Interviewer: The binder covers a largely helical surface of a GDSL family lipase from Sphingobacteriaceae, where nonpolar side chains lie among polar and charged ones.

The target is: MKLKYFSLIMLGLLTKSLNAQVAVDSNYVFSGYTDRVAFFNKMPVKKGAVIFLGDSLTEAGRWEDIAPELPILNRGISGDISFGVVARLEEIIRHQPKKVFLMIGVNDLKRNVPAAMIIANYNKIIKRIQQESPKTQIYLSSLLPINDAKLIEAFKQVKNTDLSKINTELKQLSTTYKNVTFVDLYPVIADEKGQLKADMTPDGIHLEVAAYIPYINYLKAKKYL

The starting 63-residue minibinder is: MKKLTKEQKAVLRELFKGFFGGDEEEAQDYLDALLEADEITDEEFEAIAKWAKKQIKLKEAAQ

This is the structural model for those sequences.
């Protein structure tokens, strides 16, 4: 059975589990998501928060260990998509954070969400934060490249050309707002061919834990962190 | 760079309305966010419309 037909079967199963108001490809509701959001809502407001917001690439980061001097909140949820970030913004905004580093969209691409809808969700995220937490500095982190040679089957439809196109659009989007900065991570994460550095990834898409060290050091060197 | 026509905007508004379960305000918010984020080519319009129609159809089939 081809992966496309498997996706159609999974789509049917997903629609049976949906609340009536959520579309299938945009469905961000799964047990891991619901549990994580419920947990985050029980946590205290963090003064001066520096929030890392995104999916598994954010969740897996040991940000608090690497930069213990900063009031970091890890708000990564493995498997999350841009629709899911929009849906949980209230939890982010309640902190009135000093900074938000946003990286989301690779799972959207995996699910064939159109790039233009991903960018529309970024626009909604920025507007909500600026309206309800106007002092927050928003950092749009470039989506990381994949390593084609190591890429696991589950992500084989994610292409560096699509990621690069979205990053171009994110950079453009950042110029239309005050207090929004595009963060180009390629100098620290990508090789000379624009591939995710092979020694930084076990599977062509996720980072080895140690790769977050030069990642954070780069953010500090750029004075974003 | 090409602006969406009045007809194309009306199509997306109706599709987003179906996509968001009849919520006209949410549909308009997404249309506005889409148009503010970047210019939409005819190819991108077709891709969004096709995607939205697929989602509506799959939602209906799950009943």
């Amino acid at each position: 059975m081809k992966l496309k037909y498997f996706s159609l079967i999974m789509l049917g199963l997903l629609t049976k589990s949906l609340n009536a108001q959520v579309a299938v490809d945009s469905n961000y509701v799964f047990s891991g998501y619901t549990d994580r959001v419920a947990f985050f809502n029980k946590m205290p407001v963090k003064k001066g928060a520096v929030i890392f917001l995104g999916d598994s690439l954010t969740e897996a980061g040991r940000w608090e260990d690497i930069a213990p001097e900063l009031p970091i909140l890890n708000r990564g949820i493995s498997g999350d998509i841009s629709f899911g970030v929009v849906a949980r913004l209230e939890e982010i905004i309640r902190h009135q954070p000093k900074k938000v580093f946003l990286m989301i969209g690779v799972n959207d691409l995996k699910r064939n969400v159109p790039a233009a809808m991903i960018i529309a969700n970024y626009n909604k995220i920025i507007k909500r934060i600026q309206q309800e937490s106007p002092k927050t500095q928003i950092y749009l982190s470039s989506l990381l490249p994949i390593n084609d040679a190591k890429l696991i089957e589950a992500f084989k439809q994610v292409k560096n050309t699509d990621l690069s196109k979205i990053n171009t659009e994110l950079k453009q989007l950042s110029t239309t707002y005050k207090n929004v900065t595009f963060v180009d991570l390629y100098p620290v994460i990508a090789d000379e061919k624009g591939q995710l550095k092979a020694d930084m990834t076990p599977d062509g898409i996720h980072l080895e834990v140690a790769a977050y060290i030069p990642y954070i050091n780069y953010l500090k060197a750029k004075k974003y962190l | 760079m090409k602006k969406l026509t009045k007809e194309q905007k009306a199509v997306l508004r109706e599709l987003f309305k179906g996509f968001f379960g009849g919520d006209e305000e949410e549909a308009q918010d997404y249309l506005d966010a889409l148009l503010e984020a970047d210019e939409i080519t005819d190819e991108e319009f077709e891709a969004i419309a096709k995607w939205a129609k697929k989602q509506i159809k799959l939602k209906e089939a799950a009943q």

How do they meet?

Designer: Binder F16, Y30 and W51, one from each helix, gather around target M117. All structures and outcomes here are model predictions, so experiments might show something different.

Interviewer: Are Y30K and A37K together a gain for affinity? In helix 2, Y30 contacts target F83, M117 and K124 and hydrogen-bonds to N121, while A37 meets target I119.

Designer: No, predicted affinity falls sharply, with no reliable placement of the binder. Lysines probably suit these partly nonpolar sites poorly.

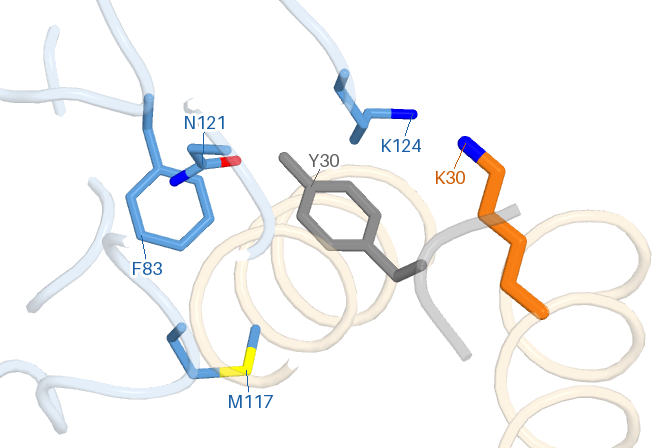
Y30K overlaid on the earlier pose (old side chain gray, new orange), with target F83, M117, N121 and K124 in blue. In every panel, a dashed line is a polar contact in that particular model; some don't hold up in repeat predictions, and the text doesn't count them.

Interviewer: Any binding benefit from I40L and W51T? Loop residue I40 grazes target A116. W51, in helix 3, covers target F83, V113, P114 and M117 and hydrogen-bonds to D25.

Designer: None, they're a large predicted liability, leaving the pose uncertain. Threonine is probably too small to cover that patch.

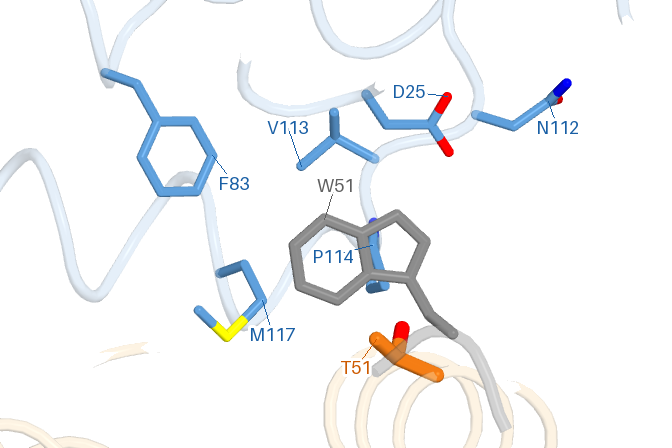
W51T overlaid near target D25, F83, P114 and M117.

Interviewer: Suppose someone swaps in E26M, L34W and K54R. Helix 2's L34 rests on target A116 and A120, while E26 and K54 skim target K124 and D25. An upgrade?

Designer: No, a large predicted downgrade. The binder sits differently, and none of the new residues keeps a contact. Tryptophan may be too bulky against those alanines.

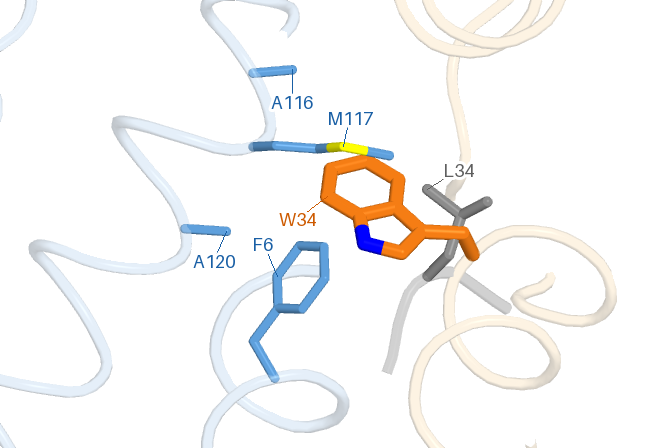
L34W in the new pose, with target A116, M117 and A120.

Interviewer: With I48W, W51F and L58I in helix 3, is the complex more or less stable? I48 meets target A116, W51 covers its patch, and L58 brushes target V24.

Designer: Much less stable in the model, with no dependable pose. Resizing two neighboring interface residues plausibly spoils the fit.

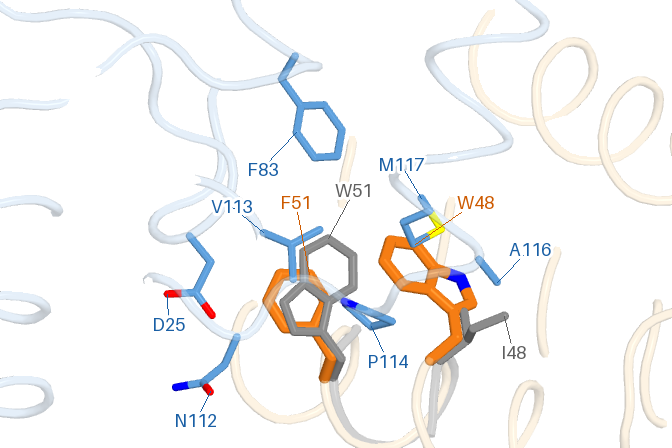
W51F and I48W overlaid near target F83, P114, A116 and M117.

Interviewer: Do K59R and A62N improve binding? Late in helix 3, K59 has no lasting contact and A62 grazes target K16.

Designer: Yes, predicted binding goes up, making this the reference, the design we build on and compare against. The pose shifts: R59 brushes target A23, S26 and N27, I48 gains target P114 and M117, and Q55 loses target D25. That reseating may explain the gain.

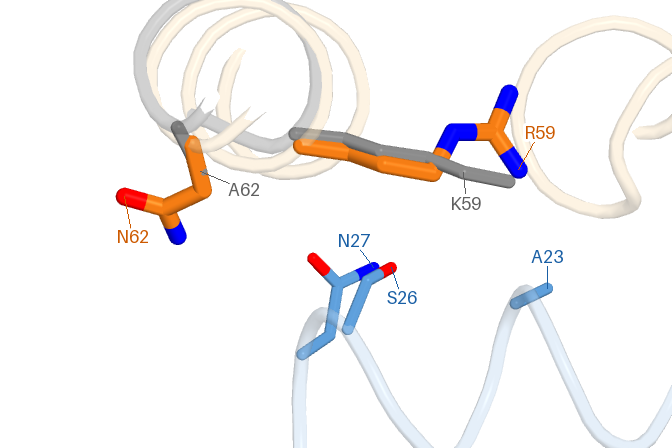
K59R and A62N in the new pose, with target A23, S26 and N27.

Interviewer: Are F19M, D38M and W51F affinity-raising replacements? Helix 1's F19 now lies against target Y28 and F83, W51 hydrogen-bonds to that tyrosine, and loop residue D38 has no regular partner.

Designer: No, predicted affinity drops steeply and no clear pose emerges. Phenylalanine lacks tryptophan's hydrogen-bond donor and methionine lacks a ring, either of which could matter.

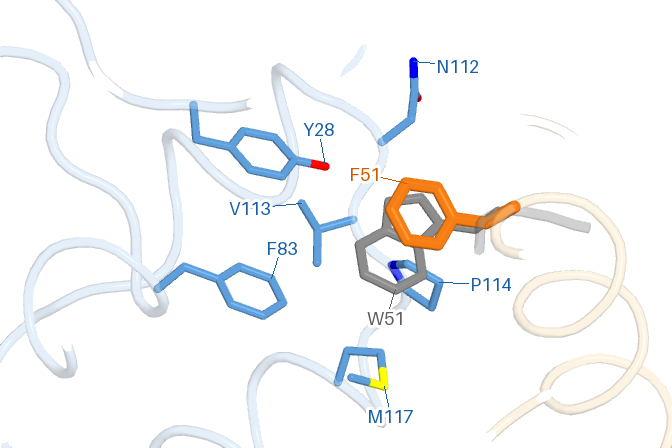
W51F overlaid near target Y28, F83 and M117.

Interviewer: Any benefit from F19M with E44N and A47G? F19 has those aromatic partners, while helix 3's E44 and A47 skim target K165 and P114.

Designer: None, a major predicted liability, without a trustworthy pose. Aromatic packing may suffer, and glycine may loosen the helix.

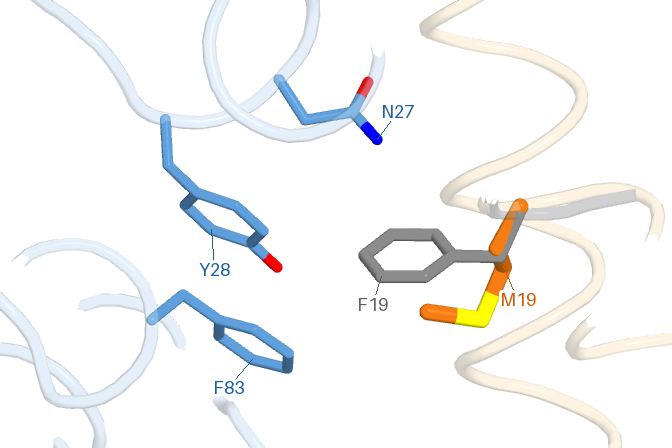
F19M overlaid near target N27, Y28 and F83.

Interviewer: Would F20Y and D29E be an upgrade? Helix 1's F20 lightly touches target N19, A20, A23 and F83, and helix 2's D29 grazes target K124.

Designer: More of a wash in the predictions, so the reference stays. Y20 meets target V24 and E29 meets target K124, but Y30 trades target N121 for other contacts. Gains and losses may cancel.

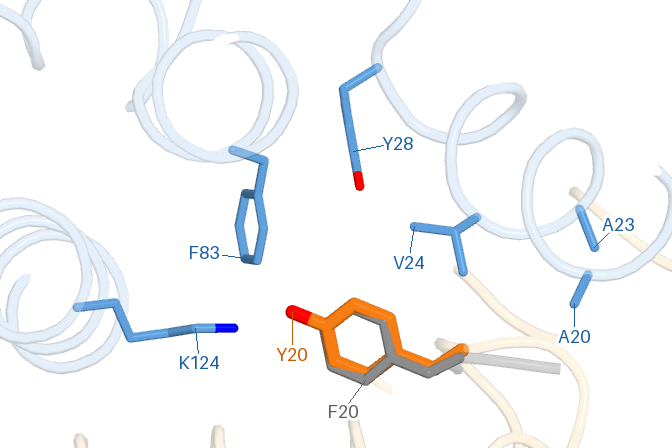
F20Y with target A20, A23, V24 and F83.

Interviewer: More or less stable with D23E, A33S and I48R? Loop residue D23 brushes target K16. Helix 2's A33 contacts target A120, N123 and K124, and I48 lies on target P114, A116 and M117.

Designer: Far less stable, as modelled, with the pose unresolved. A charge on that nonpolar patch is a likely cause, though it isn't isolated.

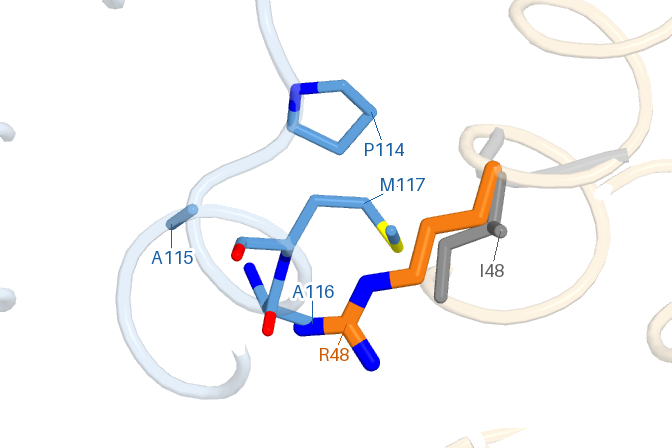
I48R overlaid near target P114, A116 and M117.

Interviewer: Do E26A, Y30M and D38S improve binding? Helix 2's E26 forms a salt bridge with target K124, Y30 has its starting contacts, and D38 has no steady partner.

Designer: Yes, predicted binding rises, and this becomes the reference. M30 lies against target M117, A120 and K124, and S38 grazes target I119 and E169. Binder D29 takes over the salt bridge, perhaps cushioning its loss, and flexible methionine may fit more easily than a ring.

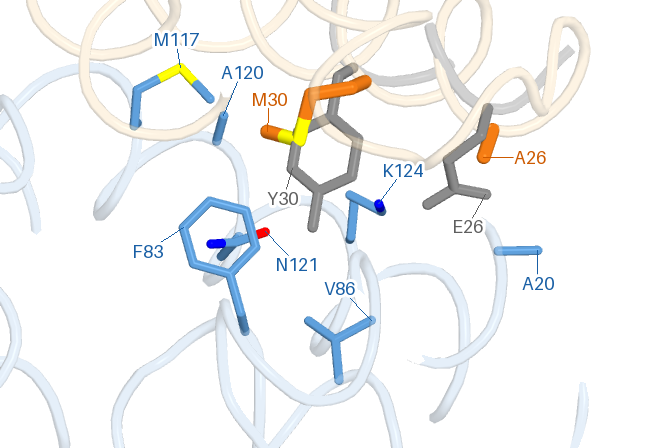
Y30M and E26A with target M117, A120 and K124.

Interviewer: Are M30F and A47E a gain for affinity? M30 has those new contacts, and A47 just reaches target P114.

Designer: No, computed affinity is much lower, with no settled pose. Tyrosine is tolerated at binder position 30, so ring size alone is a weak explanation. Glutamate beside the nonpolar patch may contribute.

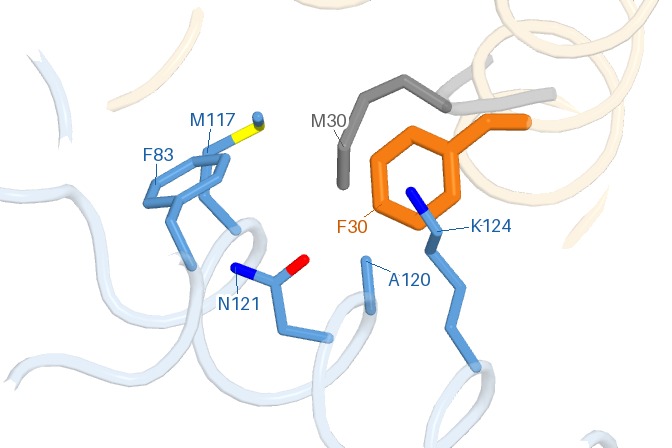
M30F overlaid near target M117, A120 and K124.

Interviewer: Any benefit from F20M, E36R and R59N? F20 grazes target A23, R59 rests against it, and helix 2's E36 pairs with target K127.

Designer: None, a large predicted liability. In a shifted pose, M20 brushes target K124 and N59 hydrogen-bonds to target S26. R36 sits near target K127, probably turning attraction into repulsion.

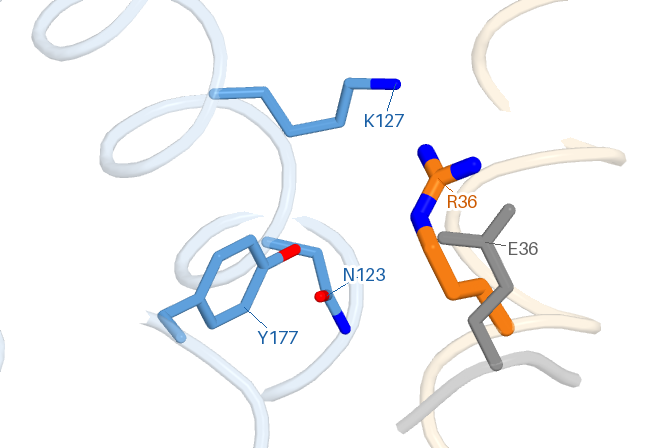
E36R with target N123, K127 and Y177.

Interviewer: Suppose L34F, I40D and A47V go in. L34 sits on target A116 and A120, while I40 and A47 skim target A116 and P114. An upgrade?

Designer: No, a severe predicted downgrade, lacking a reliable pose. Crowding at binder position 34 is again plausible, as is a cost from charging the loop.

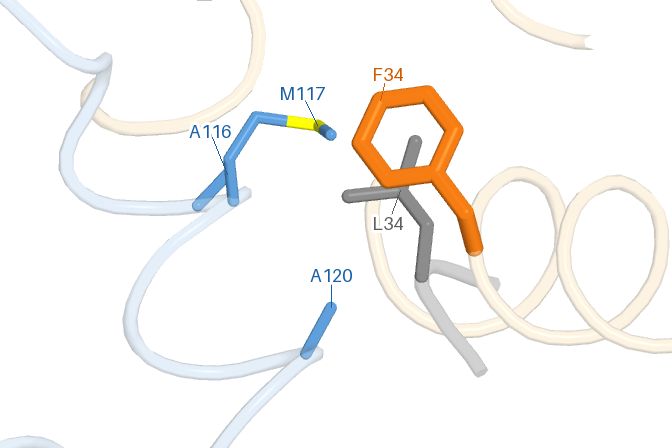
L34F overlaid near target A116, M117 and A120.

Interviewer: More or less stable with G18E and A33D? Helix 1's G18 has no regular contact, and A33 touches target K124.

Designer: About equally stable by prediction, so neither is kept. D33 forms salt bridges with target K124 and K127 and a hydrogen bond to N123, while E18 stays unengaged. Losses, including binder D29's salt bridge, may offset this.

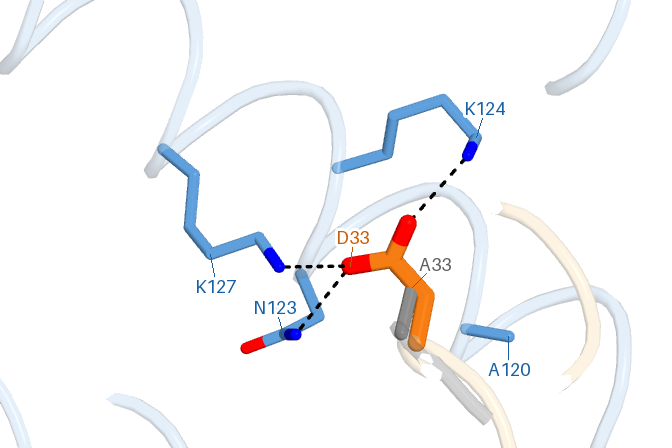
A33D with target A120, N123, K124 and K127.

Interviewer: Do F20W, G21I and Q63I improve binding? F20 and loop residue G21 graze target A23, and terminal Q63 has no lasting contact.

Designer: No, predicted binding is far worse and the placement uncertain. Those light contacts don't explain it, though the loop may need glycine's flexibility.

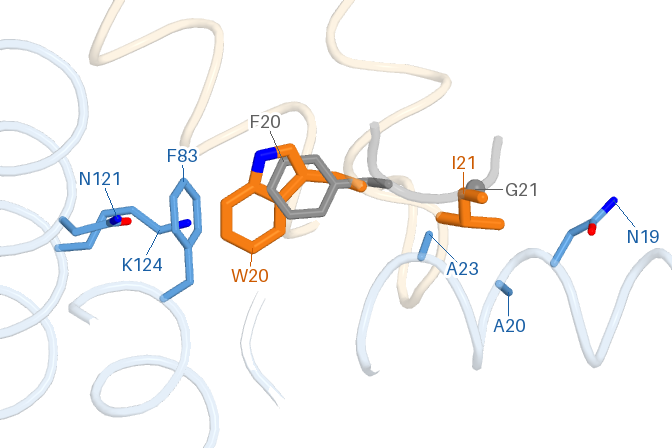
G21I and F20W overlaid near target N19, A20 and A23.

Interviewer: Are G18E, A26E and A33D a gain for affinity? Of the old residues, only A33 holds a contact, with target K124.

Designer: Yes, predicted affinity improves, and all three are kept. D33 again bridges both lysines, while E26 and D23 meet target A20. Since the other two replacements alone are neutral, restoring E26 makes the difference in this setting, perhaps by securing that edge.

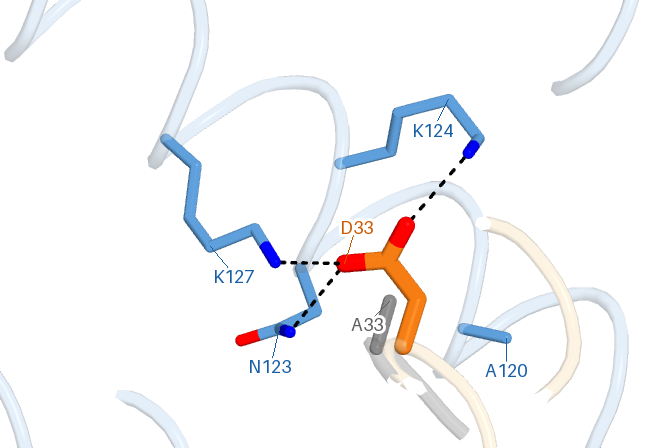
A33D beside target A120, N123, K124 and K127.

Interviewer: Which design is best overall?

Designer: That one, predicted to bind far better than the start. It carries G18E, Y30M, A33D, D38S, K59R and A62N.

Its sequence is: MKKLTKEQKAVLRELFKEFFGGDEEEAQDMLDDLLEASEITDEEFEAIAKWAKKQIKLREANQ

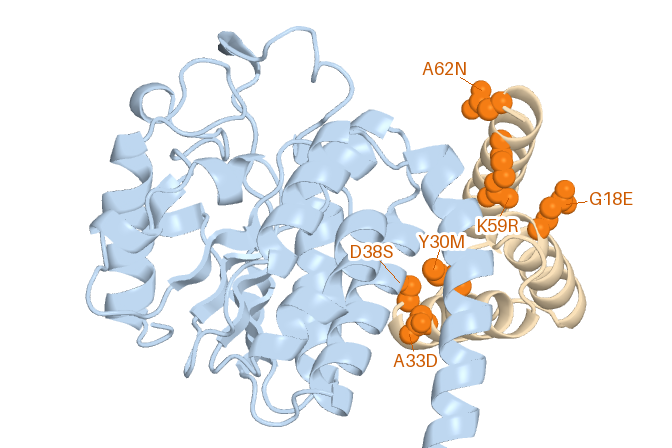
The final complex, target pale blue and binder pale orange, with side chains changed from the start as orange spheres.

Interviewer: What does this target want from a binder?

Designer: The predictions favor a closely fitted nonpolar center. That means aromatic F19 and W51 against target Y28 and F83, with F16, M30 and I48 around target M117 and moderately sized L34 over target A116 and A120. At the rim, they favor acidic D33 and E36 toward the target's K124 and K127 pair, E26 accompanying D33, and R59 hydrogen-bonding to target S26 and N27.

They argue against shrinking binder W51, losing the ring at 19, enlarging L34, charging the center or facing target K127 with a positive residue. Those warnings come from combined replacements, so each is an inference.